# Mutating a minibinder against ribosome-binding factor A

Target, ribosome-binding factor A: MSDVRIRRVESLIRDEISTMIMKGIIKHPNVNTLVSISKVVVSKDLSHAKLYVSSFESHNKAIKAVSGLNRAAGFIQGVLGKKLHMRTIPKLNFIFDDSIEHGFEVNKIIDEVVTDHES

Starting binder, 94 residues in four helices: SRREELLRRLREALSEESLKRSIRFDREQIKLLAEILRKLKEDGGSEEKVKEIIKAIKKKIKAIILFIKIREEMRRGGLTEETLLRLIEKIFRQ

Modelled complex:
Amino acid sequence: MSDVRIRRVESLIRDEISTMIMKGIIKHPNVNTLVSISKVVVSKDLSHAKLYVSSFESHNKAIKAVSGLNRAAGFIQGVLGKKLHMRTIPKLNFIFDDSIEHGFEVNKIIDEVVTDHES
Amino acid sequence: SRREELLRRLREALSEESLKRSIRFDREQIKLLAEILRKLKEDGGSEEKVKEIIKAIKKKIKAIILFIKIREEMRRGGLTEETLLRLIEKIFRQ
Repeated sequence: MSDVRIRRVESLIRDEISTMIMKGIIKHPNVNTLVSISKVVVSKDLSHAKLYVSSFESHNKAIKAVSGLNRAAGFIQGVLGKKLHMRTIPKLNFIFDDSIEHGFEVNKIIDEVVTDHES
Repeated sequence: SRREELLRRLREALSEESLKRSIRFDREQIKLLAEILRKLKEDGGSEEKVKEIIKAIKKKIKAIILFIKIREEMRRGGLTEETLLRLIEKIFRQ
């Protein structure tokens, strides 16, 4: 399957799951409106997808959200299939997005300092 | 202390390049949050969710202001931990 077609599928999956998160359809205490899907990587045979999870709040919130999203992966896959009218939906694996640790250390530290300061 | 360690780590990570990246990152995060806020209001989203997003946007705006002021201090001849703490208190105490 071409890289262009794969990227279109990745975009569709990212958009729909982002909408589920925003609307609160995924019921888990660690999954709120500030959890985001930063990237989706779909295998060439469409059998599996890696979904990278981040948080507008913090690094630690994103880690907690990964667990909740993976517990709901079967539910999310079912909703995705109905919304996208696809007969084959990849198996979903949610992964923590550690990109901040590799290039945005300043933002991470500021989030930690600001949290301490507000108390 | 934890705060002193965080301030030390922050000063070690600061550079013209890291500040530029950090400002761009937070500006993009604000754009994404603003779009989520617009969509949430169109869908009749709860007041609680709206407040949560607005609070996140305000924090990122304050972080950008802080980064700009840190850059100014670095250009003037350096940034001390005392000055860094003073800037953080000034910007985030509001």

The site includes a target helix bearing nonpolar Val106, Ile110 and Val113 beside polar Asn107, Asp111 and Glu112. It extends across the target's loop residues Thr33, Leu34 and Phe56 to Met22 on another helix.

Structures and binding outcomes here are all computed from modeled interfaces, not measured. Each step mutates the incumbent, the best design so far. Residues belong to the binder unless marked as the target's.

## Step 1

Leucine goes in place of Ile36, which rests against target Phe56 from helix 2. The model suggests that this leaves affinity higher than before, and the mutation is kept. Leu36 meets target Met22 instead, so moving the side chain's branch probably suits that nonpolar neighbor.

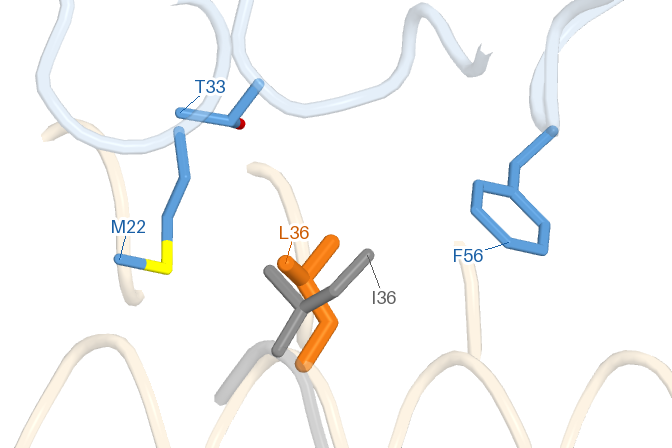
Leucine (orange) in place of Ile36 (gray), with target Met22, Thr33 and Phe56 (blue). The close-ups each come from a single predicted structure, whose polar contacts are dashed; some don't hold up in repeat predictions, and the text doesn't count them.

## Step 2

Methionine goes in place of Phe25, phenylalanine of Leu40, leucine of Lys49 and tyrosine of Lys60. On the target, Phe25 touches Ile100, Phe104 and Asn107, Leu40 grazes Met22, and both lysines hydrogen-bond to backbone. The predicted call is greatly reduced binding. No reliable pose emerges, possibly because the lysines' bonds are lost.

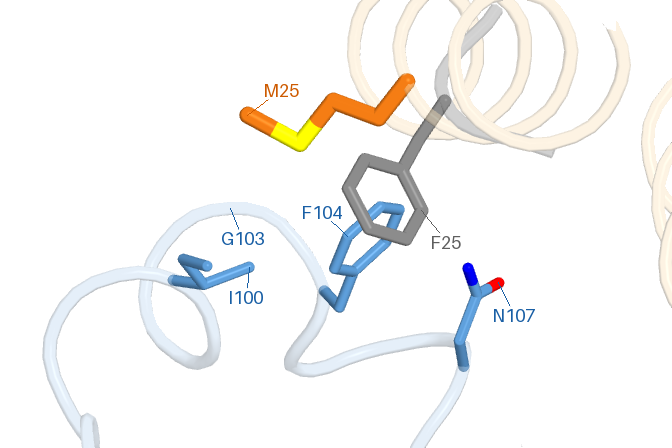
Methionine in place of Phe25, with target Ile100, Gly103, Phe104 and Asn107.

## Step 3

Phenylalanines go in place of Asp43 and Lys60, salt-bridged to target Lys23 and Asp111 respectively, and tyrosine in place of Ala63, near target Ile110. On this prediction, binding would be much weaker. The binder's placement becomes uncertain; three added rings may be too bulky together.

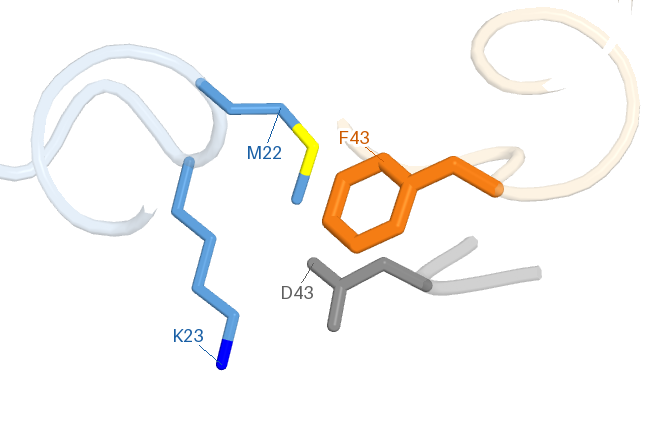
Phenylalanine in place of Asp43, overlaid on the earlier pose, with target Met22 and Lys23.

## Step 4

Methionines go in place of Lys39 and Lys60, and leucine in place of Arg93. Lys60 bonds to target Phe56 and Asp111, while Lys39 and Arg93 skim target Met22 and His117. Carrying these, the binder is predicted to be severely impaired. The new side chains touch target Met22, Phe56, His117 and Glu118, but packing may not compensate for Lys60's polar bonds.

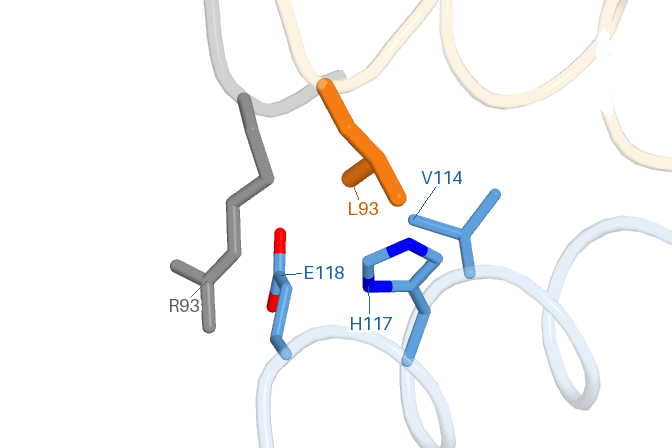
Leucine in place of Arg93, with target Val114, His117 and Glu118.

## Step 5

Glutamate goes in place of Leu6, valine of Leu32, and proline of both Leu33 and Lys59. On the target, Leu6 touches Ile109, Glu112 and Val113, the other leucines touch Phe56, and Lys59 pairs with Glu118. The model suggests far lower affinity, with no dependable pose. The prolines probably disrupt helices 2 and 3.

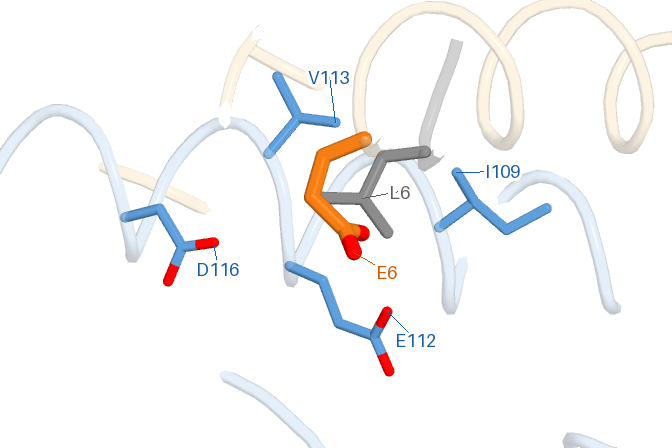
Glutamate in place of Leu6, overlaid on the earlier pose, with target Ile109, Glu112, Val113 and Asp116.

## Step 6

Leucines go in place of Ala13, near target Glu105, and Phe67, against target Val106 and Ile110; serine replaces Lys55, which lacks a steady partner. The predicted call is little change, and the incumbent stays. Leu13 reaches target Glu105 and Leu67 retains target Ile110, suggesting that the ring is dispensable here.

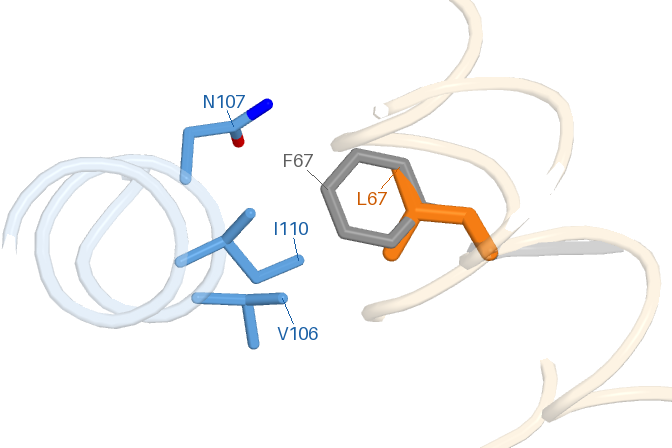
Leucine in place of Phe67, with target Val106, Asn107 and Ile110.

## Step 7

Leucine goes in place of Ala56, which touches target Leu34 from helix 3. On this prediction, binding would be much weaker. Leu56 adds target Phe56, but distant contacts with target Val106 and Ile109 are lost, so the extra bulk may shift the whole binder.

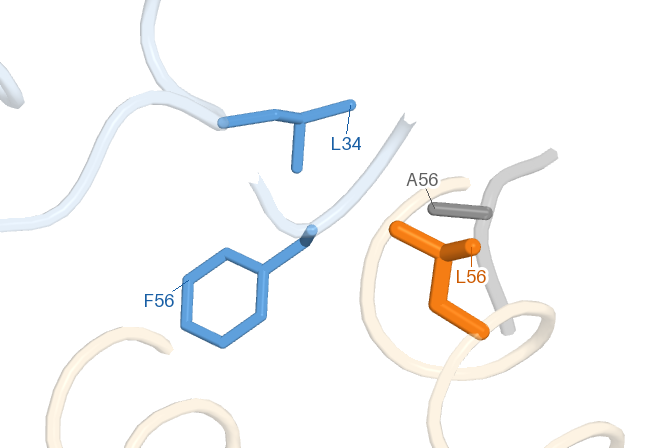
Leucine in place of Ala56, with target Leu34 and Phe56.

## Step 8

Isoleucine goes in place of Leu32, which lies against target Phe56. Carrying it, the binder is impaired in predicted binding. The contacts are unchanged and do not explain why.

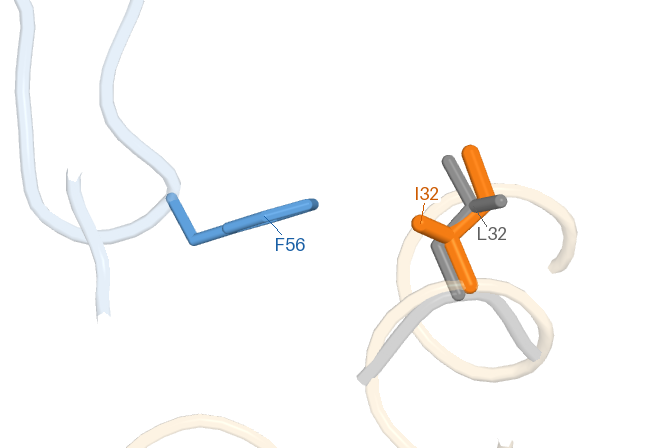
Isoleucine in place of Leu32, with target Phe56.

## Step 9

Glutamine goes in place of Leu14, alanine of Arg21, glutamate of Ala56 and tyrosine of Phe92. The originals touch target Val106, Phe104, Leu34 and Val114, respectively. The model suggests far lower affinity and finds no convincing pose. Polar groups probably suit these nonpolar partners poorly.

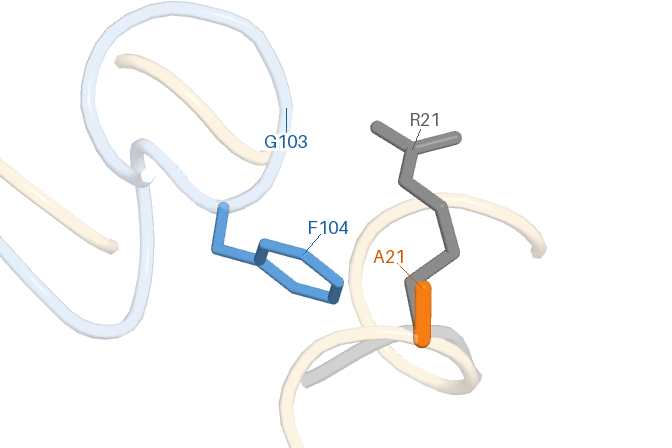
Alanine in place of Arg21, overlaid on the earlier pose, with target Gly103 and Phe104.

## Step 10

Glutamines go in place of Ala13 and Glu52, and tyrosine in place of Ala63. Glu52 hydrogen-bonds to target Thr33, while the alanines only brush the target helix. The predicted call is enhanced binding, and all three are kept.

Gln13 stays peripheral, Gln52 meets target Leu34, and Tyr63 lies against target Asn107 and Ile110 while hydrogen-bonding to target Asp111. Tyrosine plausibly fills a gap, but it is never tested alone and does not rescue step 3.

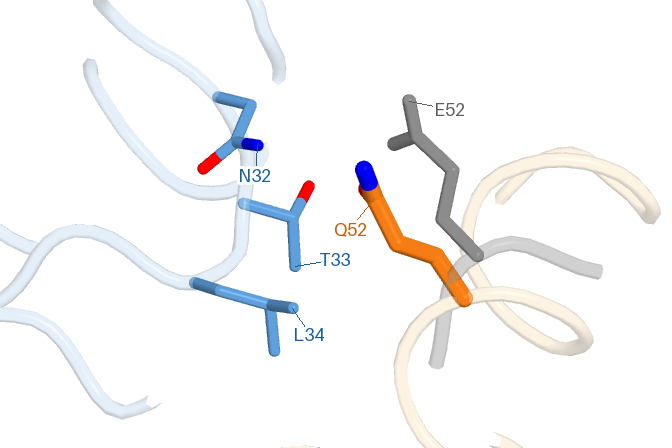
Glutamine in place of Glu52, with target Asn32, Thr33 and Leu34.

## Step 11

Glutamate goes in place of Lys49, which lightly touches target Met22, Lys23, Gly24 and Thr33. On this prediction, binding would be weaker. Glu49 grazes only target Thr33, and other residues lose contact with target Thr33 and Leu34, suggesting a looser hold on that loop.

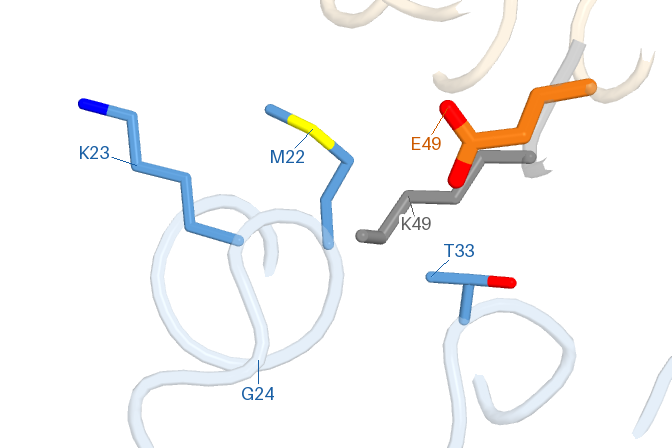
Glutamate in place of Lys49, with target Met22, Lys23, Gly24 and Thr33.

## Step 12

Leucine goes in place of Phe25, which covers target Ile100, Gly103 and Phe104. Carrying it, the binder is about unchanged in predicted binding, so the incumbent stays. Leu25 keeps the latter two contacts, which apparently suffice.

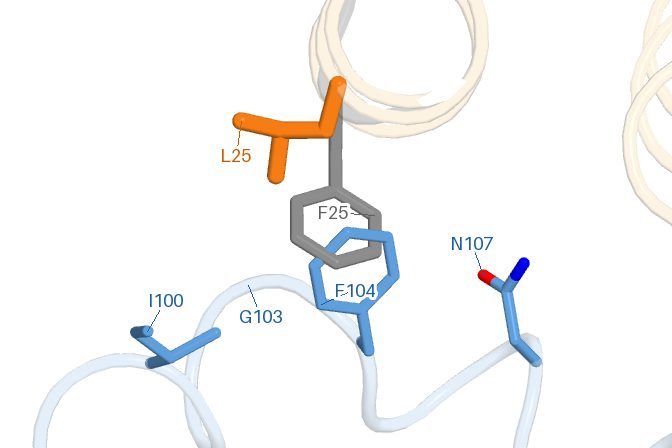
Leucine in place of Phe25, with target Ile100, Gly103, Phe104 and Asn107.

## Step 13

Phenylalanines go in place of Asp43, paired with target Lys23, and Lys60, bonded to the backbone of target Phe56; glutamate replaces the loosely engaged Lys49. The model suggests far lower affinity. Phe43 touches target Met22 and Lys23 and Glu49 touches target Thr33, but Phe60 hardly engages and cannot form lysine's hydrogen bond, a likely cost.

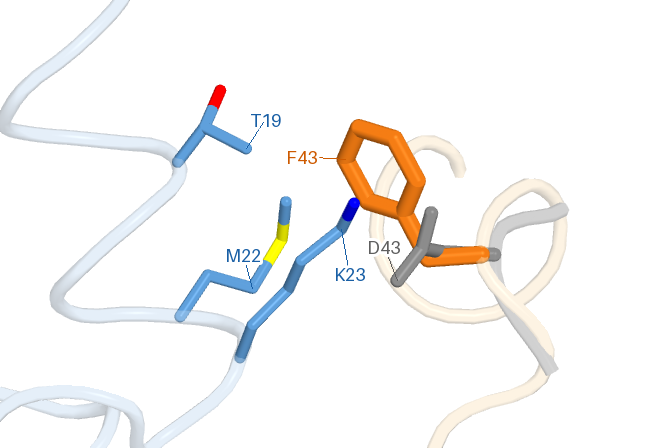
Phenylalanine in place of Asp43, with target Thr19, Met22 and Lys23.

## Step 14

Leucines go in place of Phe25 and Ala56, against target Phe104 and Leu34 respectively. Histidine replaces Lys59, salt-bridged to target Asp111, and arginine replaces the unengaged Glu89. The predicted call is reduced binding. His59 trades the bridge for a hydrogen bond, and Leu56 again reaches target Phe56; steps 7 and 12 make it a likelier cause than Leu25.

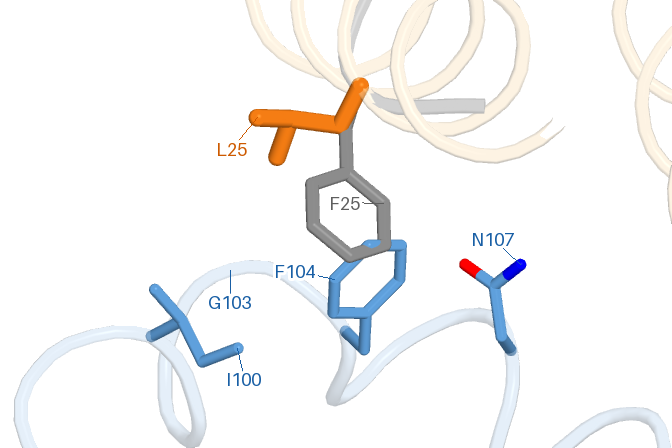
Leucine in place of Phe25, with target Ile100, Gly103, Phe104 and Asn107.

## Step 15

Glutamate goes in place of Gln29, valine of Leu36, tyrosine of Lys49 and glycine of Phe67. Their target partners include Phe56, Met22, Thr33 (faintly) and Ile110, respectively. On this prediction, binding would be much weaker. The pose is unresolved; valine and glycine probably remove packing and weaken their helices.

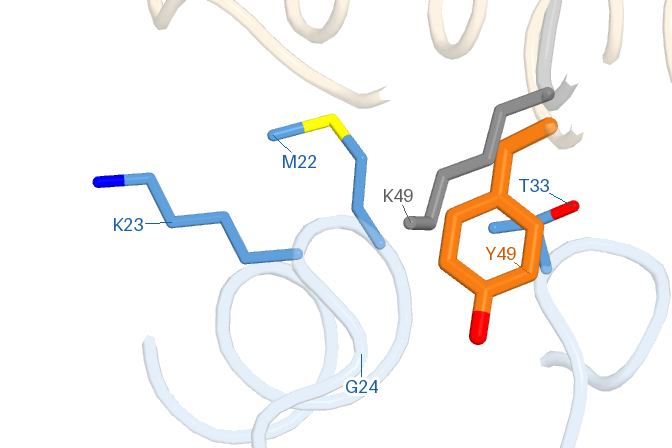
Tyrosine in place of Lys49, with target Met22, Lys23, Gly24 and Thr33.

## Step 16

Phenylalanine goes in place of Leu7, which touches target Val113 from helix 1. Carrying it, the binder is impaired in predicted binding. Phe7 makes no lasting target contact, perhaps because its rigid ring cannot fit where leucine does.

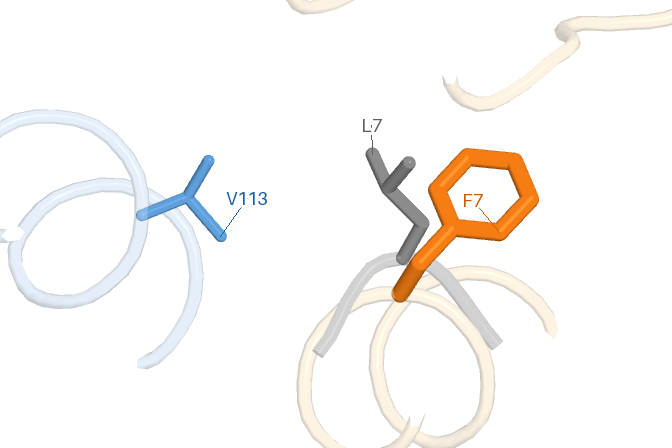
Phenylalanine in place of Leu7, with target Val113.

## Step 17

Lysine goes in place of Arg2, asparagine of Asp26, phenylalanine of Asp43 and glutamate of Lys49. The first three originals bond to target Glu112, Asn107 and Lys23, while Lys49 is loosely engaged. The model suggests higher affinity, and all four are kept.

Lys2 and Glu49 make little or no contact, Asn26 retains the hydrogen bond, and Phe43 lies on target Met22 and Lys23, whose long side chains can suit a ring. Elsewhere, Gln29 bonds to the backbone of target Ser55 and Glu35 pairs with target Arg14. Phe43 and Glu49 also occur in losing variants, so the gain probably depends on the combination.

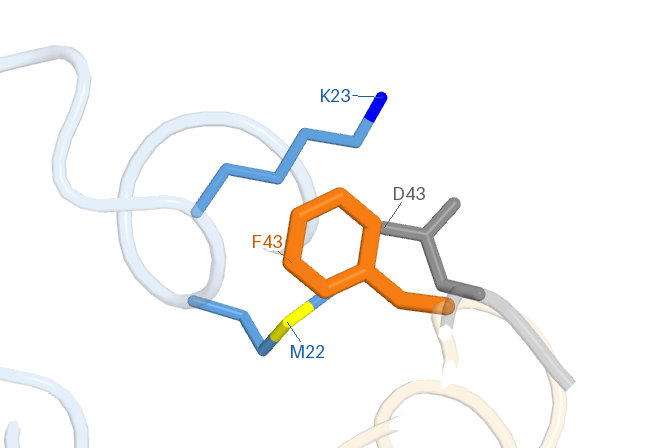
Phenylalanine in place of Asp43, with target Met22 and Lys23.

## Step 18

Glutamate goes in place of Arg9, which skims target Ile109 and Glu112. The predicted call is greatly reduced binding. Glu9 touches target Ile109, but its negative charge is probably repelled by target Glu105 and Glu112.

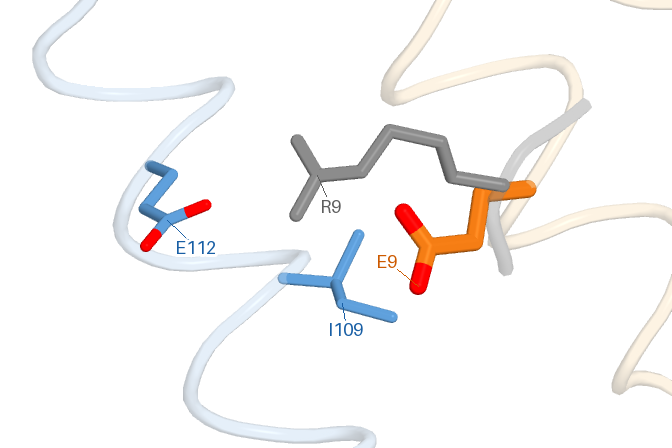
Glutamate in place of Arg9, with target Ile109 and Glu112.

## Step 19

Methionine goes in place of Leu33, phenylalanine of Leu36 and glycine of Lys60. Both leucines touch target Phe56, which Lys60 now only grazes. On this prediction, binding would be much weaker. Met33 and Phe36 keep that contact, but Gly60 has no steady partner and Gln29 loses target Ser55. Crowding at position 36 or a more flexible helix 3 could be responsible.

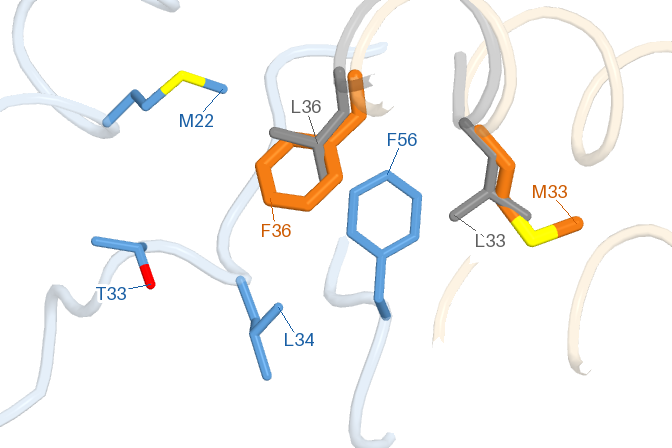
Phenylalanine in place of Leu36 and methionine in place of Leu33, with target Met22, Thr33, Leu34 and Phe56.

## The resulting design

The best design, from step 17, is predicted to bind far better than the start: SKREELLRRLREQLSEESLKRSIRFNREQIKLLAELLRKLKEFGGSEEEVKQIIKAIKKKIKYIILFIKIREEMRRGGLTEETLLRLIEKIFRQ

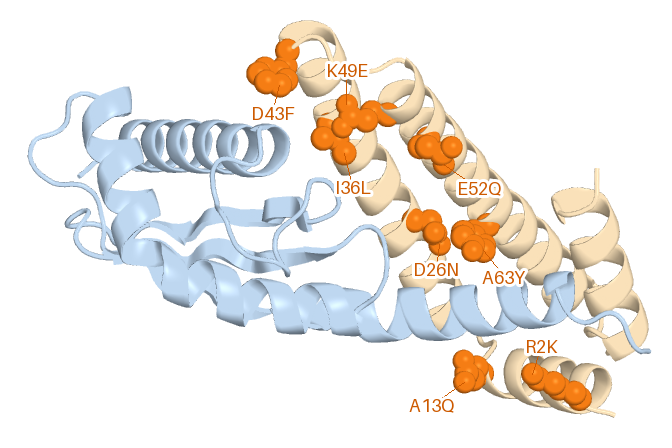
The final complex, with the target pale blue, the binder pale orange and side chains that differ from the start as orange spheres.

## What the target wants

The predictions favor nonpolar side chains along the target's Ile100–Val114 helix, at binder positions 6, 7, 10, 25, 66, 67, 88 and 92, with leucine apparently able to replace the rings at 25 and 67. Polar partners complete that face: Asn26 for target Asn107, and Lys59 and Tyr63 for target Asp111.

Around target Phe56 and Met22, they favor leucines at 32, 33 and 36 and accommodate Phe43. Gln29, Glu35 and Lys39 supply polar bonds to target Ser55, Arg14 and Asp15, respectively.

They disfavor negative charge at binder position 9, bulk at 56, phenylalanine at 7, isoleucine at 32 and glutamate alone at 49. Putting proline or glycine in the helices, or replacing Lys60, always accompanies a large predicted loss, although these are tested only alongside other mutations.